# A nanobody against the helical N-terminal domain of a Nostocales NACHT protein

The target is the NACHT-NTPase and P-loop NTPases N-terminal domain-containing protein from Nostocales, cyanobacteria; the chain modelled here may be one domain of it. The binder is a nanobody. All structures here are computed models, and every stated effect on binding comes from a calculated interface score, not from a measurement. Residues are numbered sequentially along each chain, not by an antibody scheme.

Target sequence: MEPTTMTATAIGSLLLVKIGEGAATEVGKQVFEKFKKLLSPLLHEKAKKLLSLLRIKLPNAAKAIEQAPELPLDMNTIEVELQTAIQSDDELANAVWEIDKVVKEDPELTQAVTELVDDIKSQPSGKQNFTNFIEKVVNLVQGTGASINIDKQDIHF

Starting nanobody: QVQLQESGGGLVQAGGSLRLSCAASGRDVNLKIAGWFRKAPGKEREFVAAIQLSFDNPYYADSVKGRFAFSRDNAKNTVYLQMNSLKPEDTAVYYCVAARRFTLDVENEGVWDYWGQGTQVTVSS

The predicted pose of the binder on its target:
């Protein structure tokens, strides 16, 4: 299974935007503002469109995404549902295509989405810890302090 | 049962332009994506561009981004590849491709149901 599949990227991007729109985090204001700067206006636009379509067409998937991290997110189940739906729904397929293009063209965003998807898939039944995720991603993209190796094998939870 | 016919290839000097056409004919199927691959001498066949047909939403390989542009004429069941600022490295046989199922694995040759016979593009120094 490709870790950067279109459907995984789309779901991860919705979660990234959700995290950035949150008001209460433990990460401190400066770290959180740096995280939010990763999330371009174009990504917000495409995420809003996809989520609106999911609420209509795949309401259970939309609900699961919206309830993270309070409830565990089963990425593989949502991914399969979305992958099936895009074969018969051109509007949904286009929304997924558009998010994937935005992410592919932004290396920092690609890294952040990949990290989030990997985190969720490693603990499908556990609660997500977005505070630790935010700190990890900001450190990775800034290179703050010592060099950070962004190879997937070097990233730890 | 779709047949793809390419045209518009030829010889052009570096810096020049060509427009490739790909016309689809045969029994109608609901095509979801179209694209182009190319085969240069001594190289593996490689992805050039793809388009999500319902929304005219193209995706380009890095090597051609900004120089090549996809367009289409729905009335004629034809897609076009406008190739500008051509380089000798663009010399290849160009293949039109199409698929009935939506996929983003567009660089994988195995996802494409229909292939044209190819048209030669030669870019001289």
């Amino acid at each position: 299974m490709e870790p950067t599949t279109m459907t995984a990227t789309a779901i991860g991007s919705l979660l990234l935007v959700k995290i950035g729109e949150g008001a209460a985090t433990e990460v401190g204001k400066q770290v959180f503002e740096k995280f939010k700067k990763l999330l371009s206006p174009l990504l917000h636009e495409k995420a809003k469109k996809l989520l609106s379509l999911l609420r209509i067409k795949l309401p259970n998937a939309a609900k699961a995404i919206e309830q993270a991290p309070e409830l565990p997110l089963d990425m593989n189940t949502i991914e399969v549902e979305l992958q099936t739906a895009i074969q018969s729904d051109d509007e949904l397929a286009n929304a997924v295509w558009e998010i994937d293009k935005v992410v592919k063209e932004d290396p920092e965003l690609t890294q952040a989405v990949t990290e989030l998807v990997d985190d969720i898939k490693s603990q499908p039944s556990g609660k997500q810890n977005f505070t630790n995720f935010i700190e990890k991603v900001v450190n990775l993209v800034q290179g703050t302090g010592a060099s950070i190796n962004i190879d997937k094998q070097d990233i730890h939870f | 049962q779709v047949q793809l016919q390419e045209s518009g290839g030829g010889l052009v000097q570096a810096g020049g332009s060509l427009r490739l056409s790909c016309a689809a004919s045969g029994r109608d199927v609901n095509l979801k994506i179209a694209g182009w691959f190319r085969k240069a001498p001594g190289k593996e066949r490689e992805f050039v561009a793809a388009i999500q047909l319902s929304f005219d939403n193209p995706y380009y390989a890095d090597s051609v981004k900004g120089r090549f542009a996809f367009s289409r004429d729905n009335a004629k069941n034809t897609v076009y590849l406008q190739m500008n600022s051509l380089k000798p490295e663009d010399t290849a046989v160009y293949y039109c491709v199409a698929a009935r199922r939506f996929t983003l694995d567009v660089e994988n040759e195995g996802v494409w149901d229909y292939w044209g016979q190819g048209t030669q593009v030669t870019v001289s120094s």

## The site and the starting interface

The site is mostly helical, formed by target residues between Ile86 and Glu105, with Met6 contributing from a loop. It mixes a greasy surface (Ile86, Ala93, Val96, Trp97) with acids (Asp90, Glu91, Glu98, Asp100, Glu105) and two lysines (Lys101, Lys104).

In the starting model, CDR1 places Lys32 in a salt bridge with Asp90 and Ile33 against Trp97. CDR2 runs over Asp90, Asn94, Trp97 and the lysines. CDR3 covers Met6, Ile86, Ala93 and Trp97, and framework Lys65 pairs with Glu105. This design is the first reference.

## CDR3 and CDR2 over the Trp97 surface

Trial 1 made the swap Phe102Ser in CDR3. Phe102 lay against the target's Met6, Ile86, Ala93 and Trp97, and its backbone hydrogen-bonded to Gln87. Applied to this binder, Phe102Ser is predicted to be detrimental to binding the target, so the reference stayed. The model gave no reliable placement for Ser102. The likely reason is that a small polar side chain cannot fill the greasy space an aromatic ring had covered.

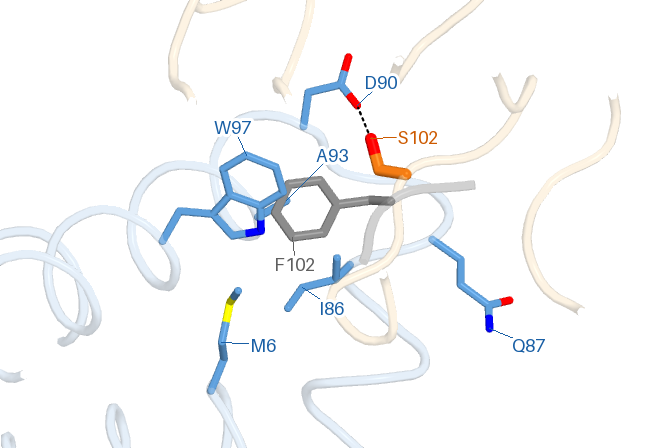
Close-up of Phe102Ser, with the old side chain in gray, the new one in orange and the target's Met6, Ile86, Gln87, Asp90, Ala93 and Trp97 in blue. Throughout, dashed lines are the polar contacts of just the one model drawn; the text counts only contacts that most of the models share.

Trial 2 combined Phe55Tyr + Val106Tyr. Phe55, in CDR2, rested on the target's Asp90, Glu91 and Asn94; Val106, in CDR3, sat against Trp97. The binder bearing both swaps is predicted to engage the target less tightly than the reference does, and neither was kept. Neither tyrosine was placed with confidence, and the pair does not show which one cost more. Val106Tyr is much the larger change in size, so crowding near Trp97 is one possibility.

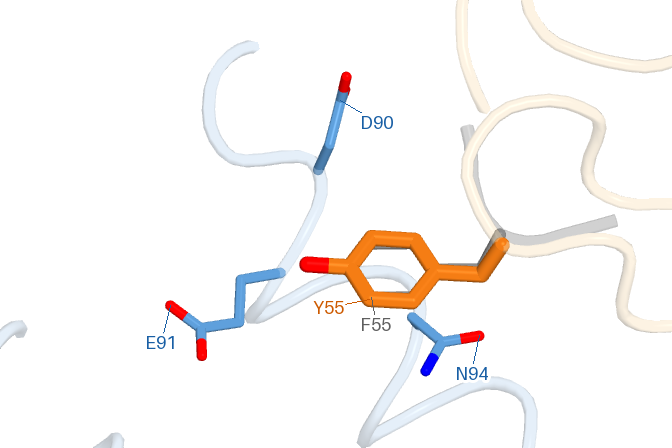
Close-up of Phe55Tyr beside the target's Asp90, Glu91 and Asn94.

Trial 3 made the swap Gln52Leu in CDR2, where Gln52 lay against the target's Trp97. Note on Gln52Leu: predicted binding goes up. Leu52 was carried forward into a new reference. It covered Asn94 as well as Trp97, while neighboring Ser54 lost its hydrogen bond to Asp90 but stayed in contact with it. An apolar side chain probably suits the face of Trp97 better than glutamine's polar amide.

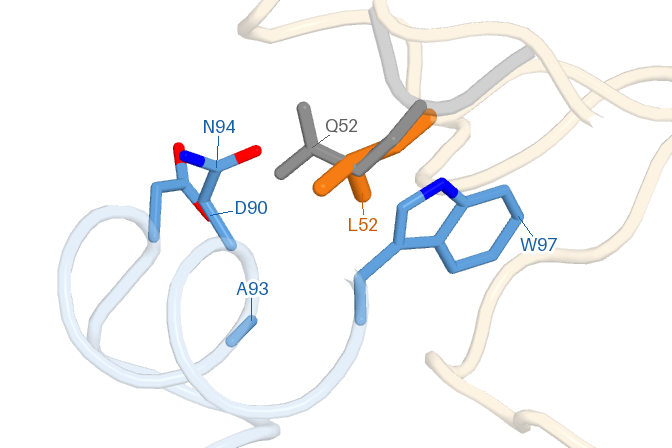
Close-up of Gln52Leu with the target's Asp90, Ala93, Asn94 and Trp97.

Trial 4 combined Pro58Ile + Asp105Met. The backbone of Pro58, in CDR2, hydrogen-bonded to the target's Lys101, and Asp105, in CDR3, only grazed Met6. Under Pro58Ile + Asp105Met, the predicted affinity of this binder moves sharply downward, and both swaps were dropped. Neither new side chain had a dependable position. Losing proline's rigid ring may have disturbed the backbone near Lys101, but the pair leaves the blame unassigned.

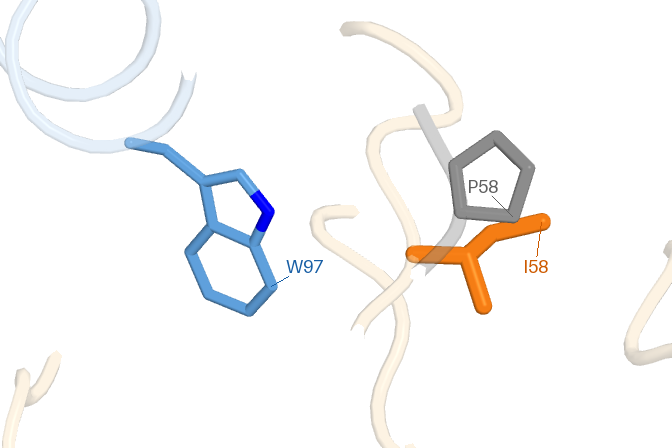
Close-up of Pro58Ile near the target's Trp97.

Trial 5 made the swap Phe55Trp, at the CDR2 position covering the target's Asp90, Glu91 and Asn94. Applied to this binder, Phe55Trp is predicted to be strongly detrimental to binding the target, and Phe55 stayed. Yet Trp55 kept all three contacts and added a hydrogen bond to the backbone of Asp90. The one recorded loss was distant: Arg101 of the binder no longer touched Gln87. These contacts do not account for so large a drop; the extra bulk of tryptophan may carry a cost they do not show.

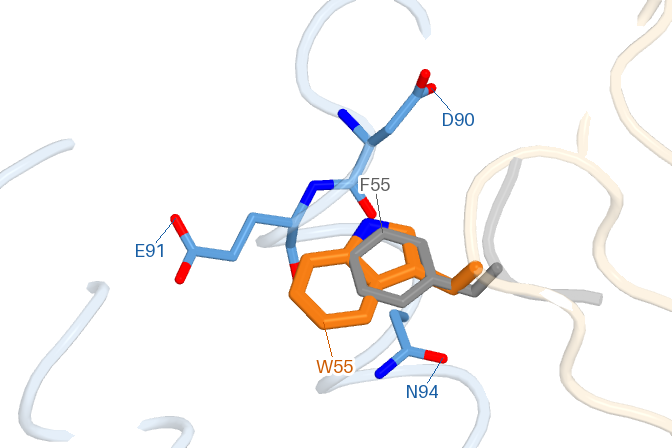
Close-up of Phe55Trp with the target's Asp90, Glu91 and Asn94.

## From the Asp90 edge to the lysines

Trial 6 combined Ser54Val + Leu104Tyr. Ser54, in CDR2, sat against the target's Asp90. Leu104, in CDR3, touched Met6, Val96, Trp97 and Asp100, with a backbone hydrogen bond to Lys104. The binder bearing both swaps is predicted to engage the target far less tightly than the reference does, so neither went forward. Both new side chains lacked a trustworthy pose. Valine offers Asp90 nothing polar, and tyrosine is bulkier than leucine; either could contribute.

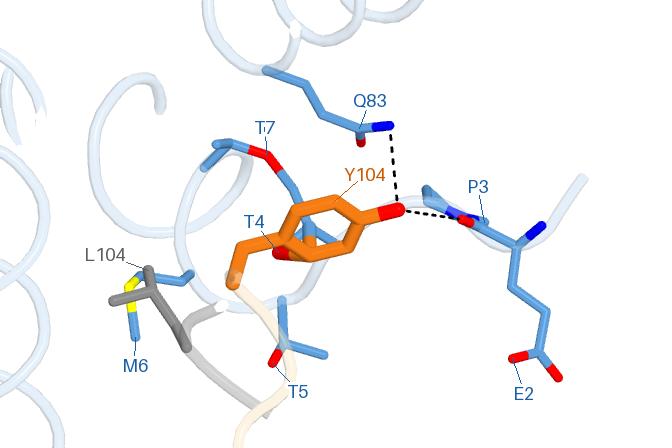
Close-up of Leu104Tyr with the target's Glu2, Pro3, Thr4, Thr5, Met6, Thr7 and Gln83.

Trial 7 combined Leu52Trp + Phe102Asp. Leu52 covered the target's Asn94 and Trp97; Phe102 covered Ile86, Ala93 and Trp97, with its backbone bonded to Gln87. Note on Leu52Trp + Phe102Asp: predicted binding goes down a long way. The reference was unchanged. Neither replacement could be placed confidently. A charged aspartate is poorly suited to the greasy patch under Phe102, though the share due to Trp52 is unknown.

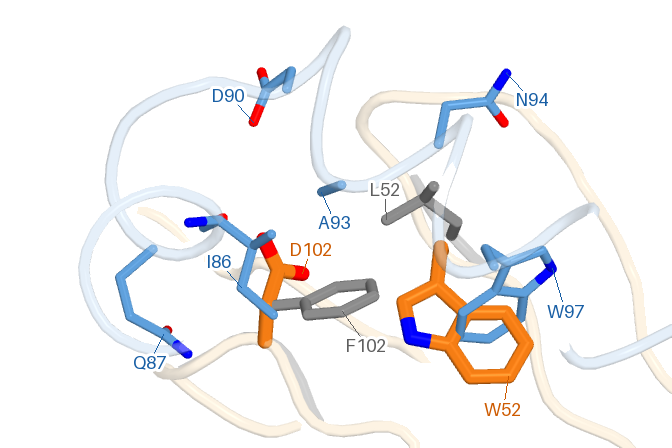
Close-up of Phe102Asp and Leu52Trp, laid onto the earlier design's pose, with the target's Ile86, Gln87, Asp90, Ala93, Asn94 and Trp97.

Trial 8 made the swap Ala50Val in CDR2, where Ala50 just reached the target's Trp97. Under Ala50Val, the predicted affinity of this binder moves downward, and Ala50 was retained. Val50 made fuller contact with Trp97, Tyr59 gained Glu105 and Phe102 gained Met6. Against that, Phe102 lost its backbone hydrogen bond to Gln87, and Leu104 lost Val96. The added bulk may have pushed these CDR3 neighbors out of their better arrangement.

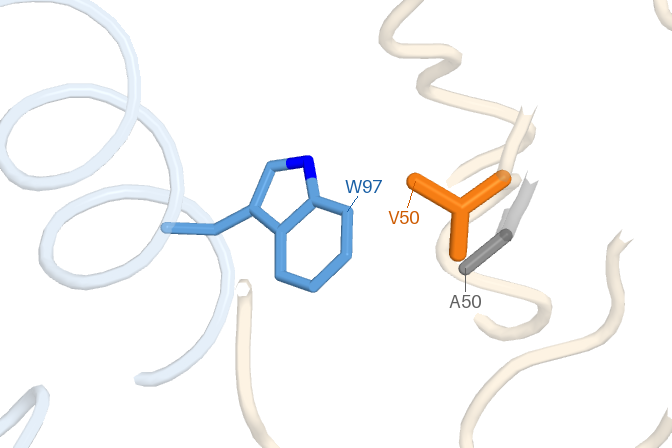
Close-up of Ala50Val beside the target's Trp97.

Trial 9 made the swap Tyr59Phe in CDR2, where Tyr59 lay along the target's Lys101 and Lys104. Applied to this binder, Tyr59Phe is predicted to be detrimental to binding the target, and the tyrosine stayed. Phe59 kept Lys104 and picked up Trp97 but let go of Lys101. The swap removes only a hydroxyl, so that polar group probably matters beside the lysines.

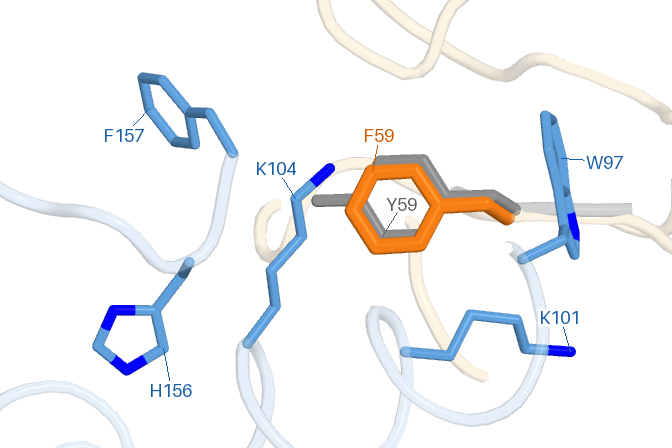
Close-up of Tyr59Phe with the target's Trp97, Lys101, Lys104, His156 and Phe157.

## The CDR3 loop and the middle of CDR2

Trial 10 made the swap Asp105Leu in CDR3, where Asp105 had only a marginal contact with the target's Met6. The binder bearing Asp105Leu is predicted to engage the target more tightly than the previous reference does, and Leu105 was carried forward. Even so, Leu105 showed no lasting contact with the target, and Arg101 lost its hold on Gln87. The contacts therefore do not explain the gain; removing a negative charge close to an acid-rich site is one plausible contribution.

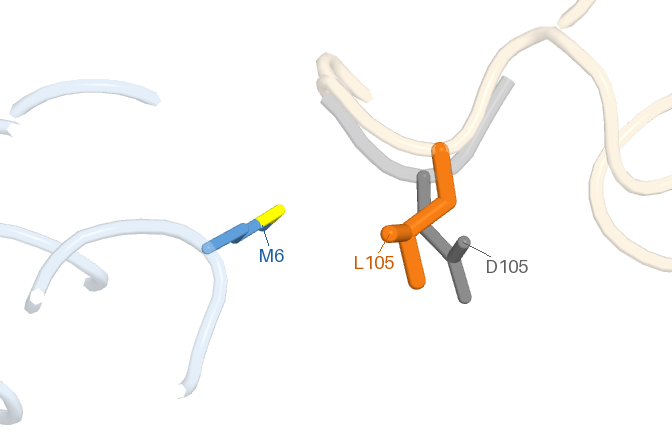
Close-up of Asp105Leu near the target's Met6.

Trial 11 combined Leu52Asn + Arg101Tyr. Leu52 covered the target's Asn94 and Trp97, while Arg101, in CDR3, made slight contact with Gln87. Note on Leu52Asn + Arg101Tyr: predicted binding goes down, and by a large margin. Both were discarded. Neither new residue settled into a credible position. Asparagine is shorter and more polar than leucine, a poor exchange against Trp97, but the effect of Tyr101 was not separated.

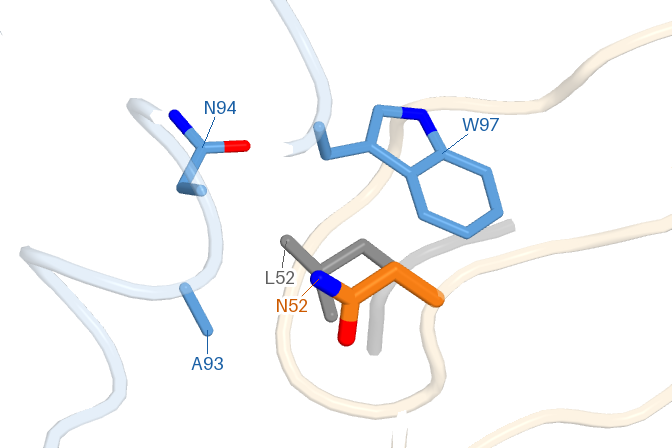
Close-up of Leu52Asn with the target's Ala93, Asn94 and Trp97.

Trial 12 combined Asn57Leu + Tyr59Ser, both in CDR2. Asn57 hydrogen-bonded to the target's Asn94, Glu98 and Lys101, bonded to Trp97 through its backbone and lay against that ring. Tyr59 flanked Lys101 and Lys104. Under Asn57Leu + Tyr59Ser, the predicted affinity of this binder moves steeply downward, and the reference held. Neither new side chain was confidently modelled. Leucine cannot make side-chain hydrogen bonds and serine is far smaller than tyrosine, so both may have contributed.

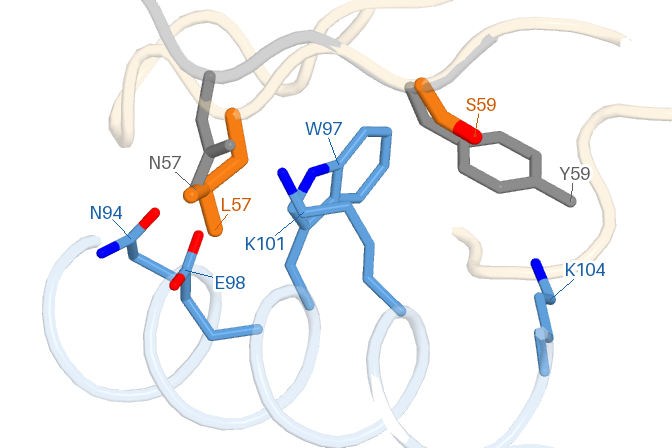
Close-up of Asn57Leu and Tyr59Ser, laid onto the earlier design's pose, with the target's Asn94, Trp97, Glu98, Lys101 and Lys104.

Trial 13 made the swap Ala99Lys near the start of CDR3, where Ala99 had no stable contact with the target. Applied to this binder, Ala99Lys is predicted to be neutral for binding the target, and Ala99 stayed in the reference. Lys99 found no target partner either, though Arg101 regained Gln87. A side chain that stays clear of the target would be expected to matter little.

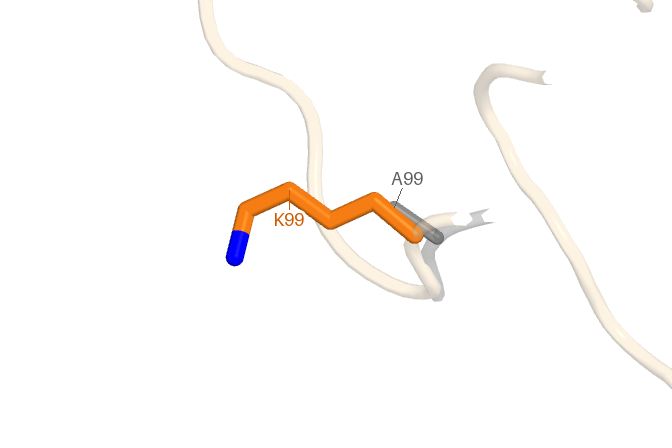
Close-up of Ala99Lys, with no target residue close enough to be drawn.

## Leu104, the Asp90 edge and the Trp97 contact

Trial 14 made the swap Leu104Ile in CDR3. Leu104 touched the target's Met6, Val96, Trp97 and Asp100, and its backbone hydrogen-bonded to Lys104. The binder bearing Leu104Ile is predicted to engage the target less tightly than the reference does, so Leu104 remained. Ile104 kept everything except Val96, and Tyr59 gained Trp97. The two side chains are equal in size and greasiness, so the difference probably lies in shape.

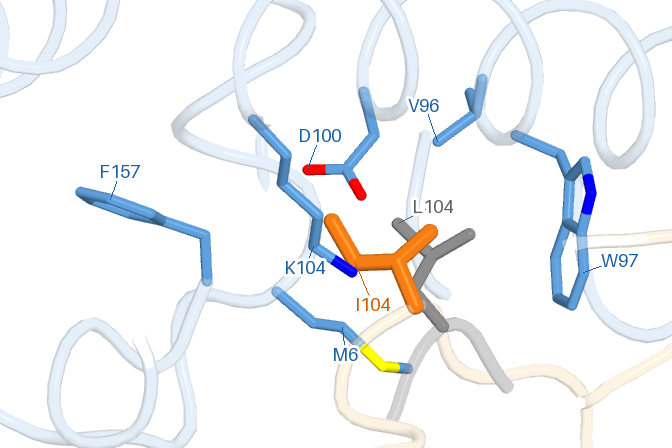
Close-up of Leu104Ile with the target's Met6, Val96, Trp97, Asp100, Lys104 and Phe157.

Trial 15 combined Ser54Asp + Phe55Leu in CDR2. Ser54 sat against the target's Asp90, and Phe55 covered Asp90, Glu91 and Asn94. Note on Ser54Asp + Phe55Leu: predicted binding goes down heavily. Neither swap was adopted, and neither had a well-defined pose. Setting an aspartate against Asp90 invites charge repulsion, while leucine gives up the aromatic ring; the two effects cannot be separated here.

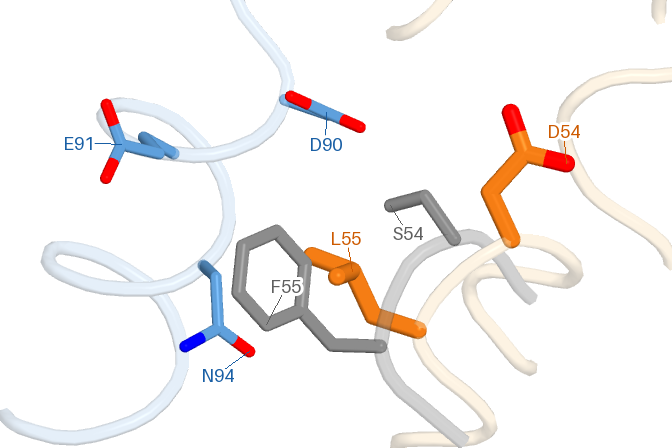
Close-up of Phe55Leu and Ser54Asp with the target's Asp90, Glu91 and Asn94.

Trial 16 combined Ile51Met + Phe55Tyr in CDR2. Ile51 had a minor contact with the target's Trp97, and Phe55 covered Asp90, Glu91 and Asn94. Under Ile51Met + Phe55Tyr, the predicted affinity of this binder moves upward, and both swaps entered the reference. Met51 and Tyr55 touched the same target residues as before, so the contacts do not explain the gain. Tyrosine's hydroxyl may suit this polar edge, but neither swap can be credited alone.

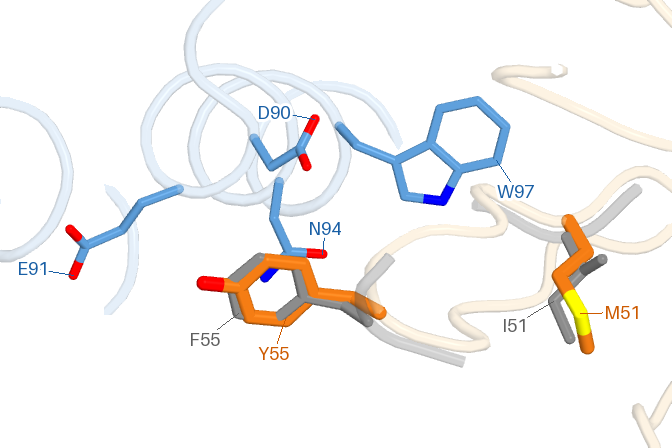
Close-up of Phe55Tyr and Ile51Met with the target's Asp90, Glu91, Asn94 and Trp97.

Trial 17 made the swap Leu52Val in CDR2, where Leu52 covered the target's Asn94 and Trp97. Applied to this binder, Leu52Val is predicted to be strongly detrimental to binding the target, and Leu52 stayed. Val52 had no confident placement. Valine is also apolar but shorter, so it probably fills the space against Trp97 less well.

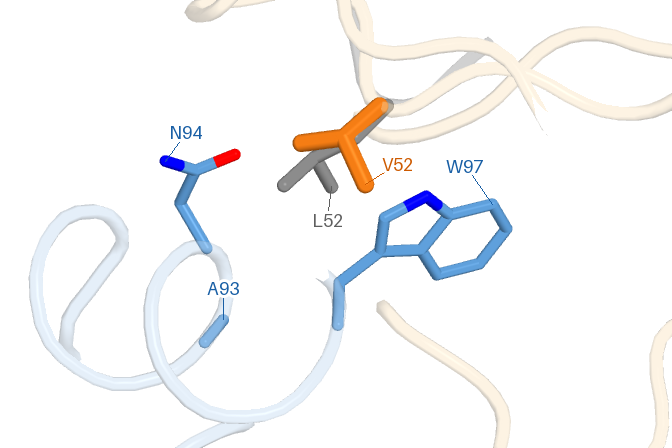
Close-up of Leu52Val with the target's Ala93, Asn94 and Trp97.

## The finished interface

The best design overall carries Ile51Met, Gln52Leu, Phe55Tyr and Asp105Leu, and is predicted to bind far better than the starting nanobody. In its confidently modelled interface, Leu105 now rests on the target's Met6, and the Lys32–Asp90 and Lys65–Glu105 salt bridges remain.

Final nanobody: QVQLQESGGGLVQAGGSLRLSCAASGRDVNLKIAGWFRKAPGKEREFVAAMLLSYDNPYYADSVKGRFAFSRDNAKNTVYLQMNSLKPEDTAVYYCVAARRFTLLVENEGVWDYWGQGTQVTVSS

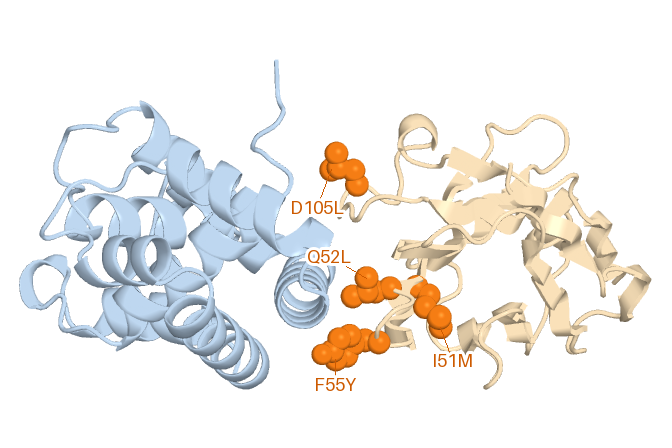
The whole final complex, with the target in pale blue, the binder in pale orange and the side chains that differ from the start as orange spheres.

## What this target wants from a binder

The predictions favor a greasy core over the target's Trp97. Binder position 52 wants leucine: glutamine scored worse, as did the shorter valine, and the tryptophan and asparagine variants failed in pairs. Position 102 wants a large aromatic, since serine lost ground alone and aspartate did so in a pair. Position 104 prefers leucine even to isoleucine, and position 50 should stay small.

Around that core, polarity matters. Tyrosine at 59 beats phenylalanine beside Lys101 and Lys104. Asn57 is worth keeping for its hydrogen bonds, although it was tested only alongside a change at 59. Near Asp90, a small polar residue at 54 and a phenylalanine or tyrosine at 55 look suitable; tryptophan at 55 is best avoided, and tyrosine's benefit is unproven because it was only ever tested in pairs. An added acid facing Asp90 is a poor bet on charge grounds.

At 105, leucine is favored over aspartate, for reasons the contacts leave open. Position 99 appears tolerant. Lys32 and Lys65 were never varied, but their salt bridges suit this acidic surface and are sensible to preserve.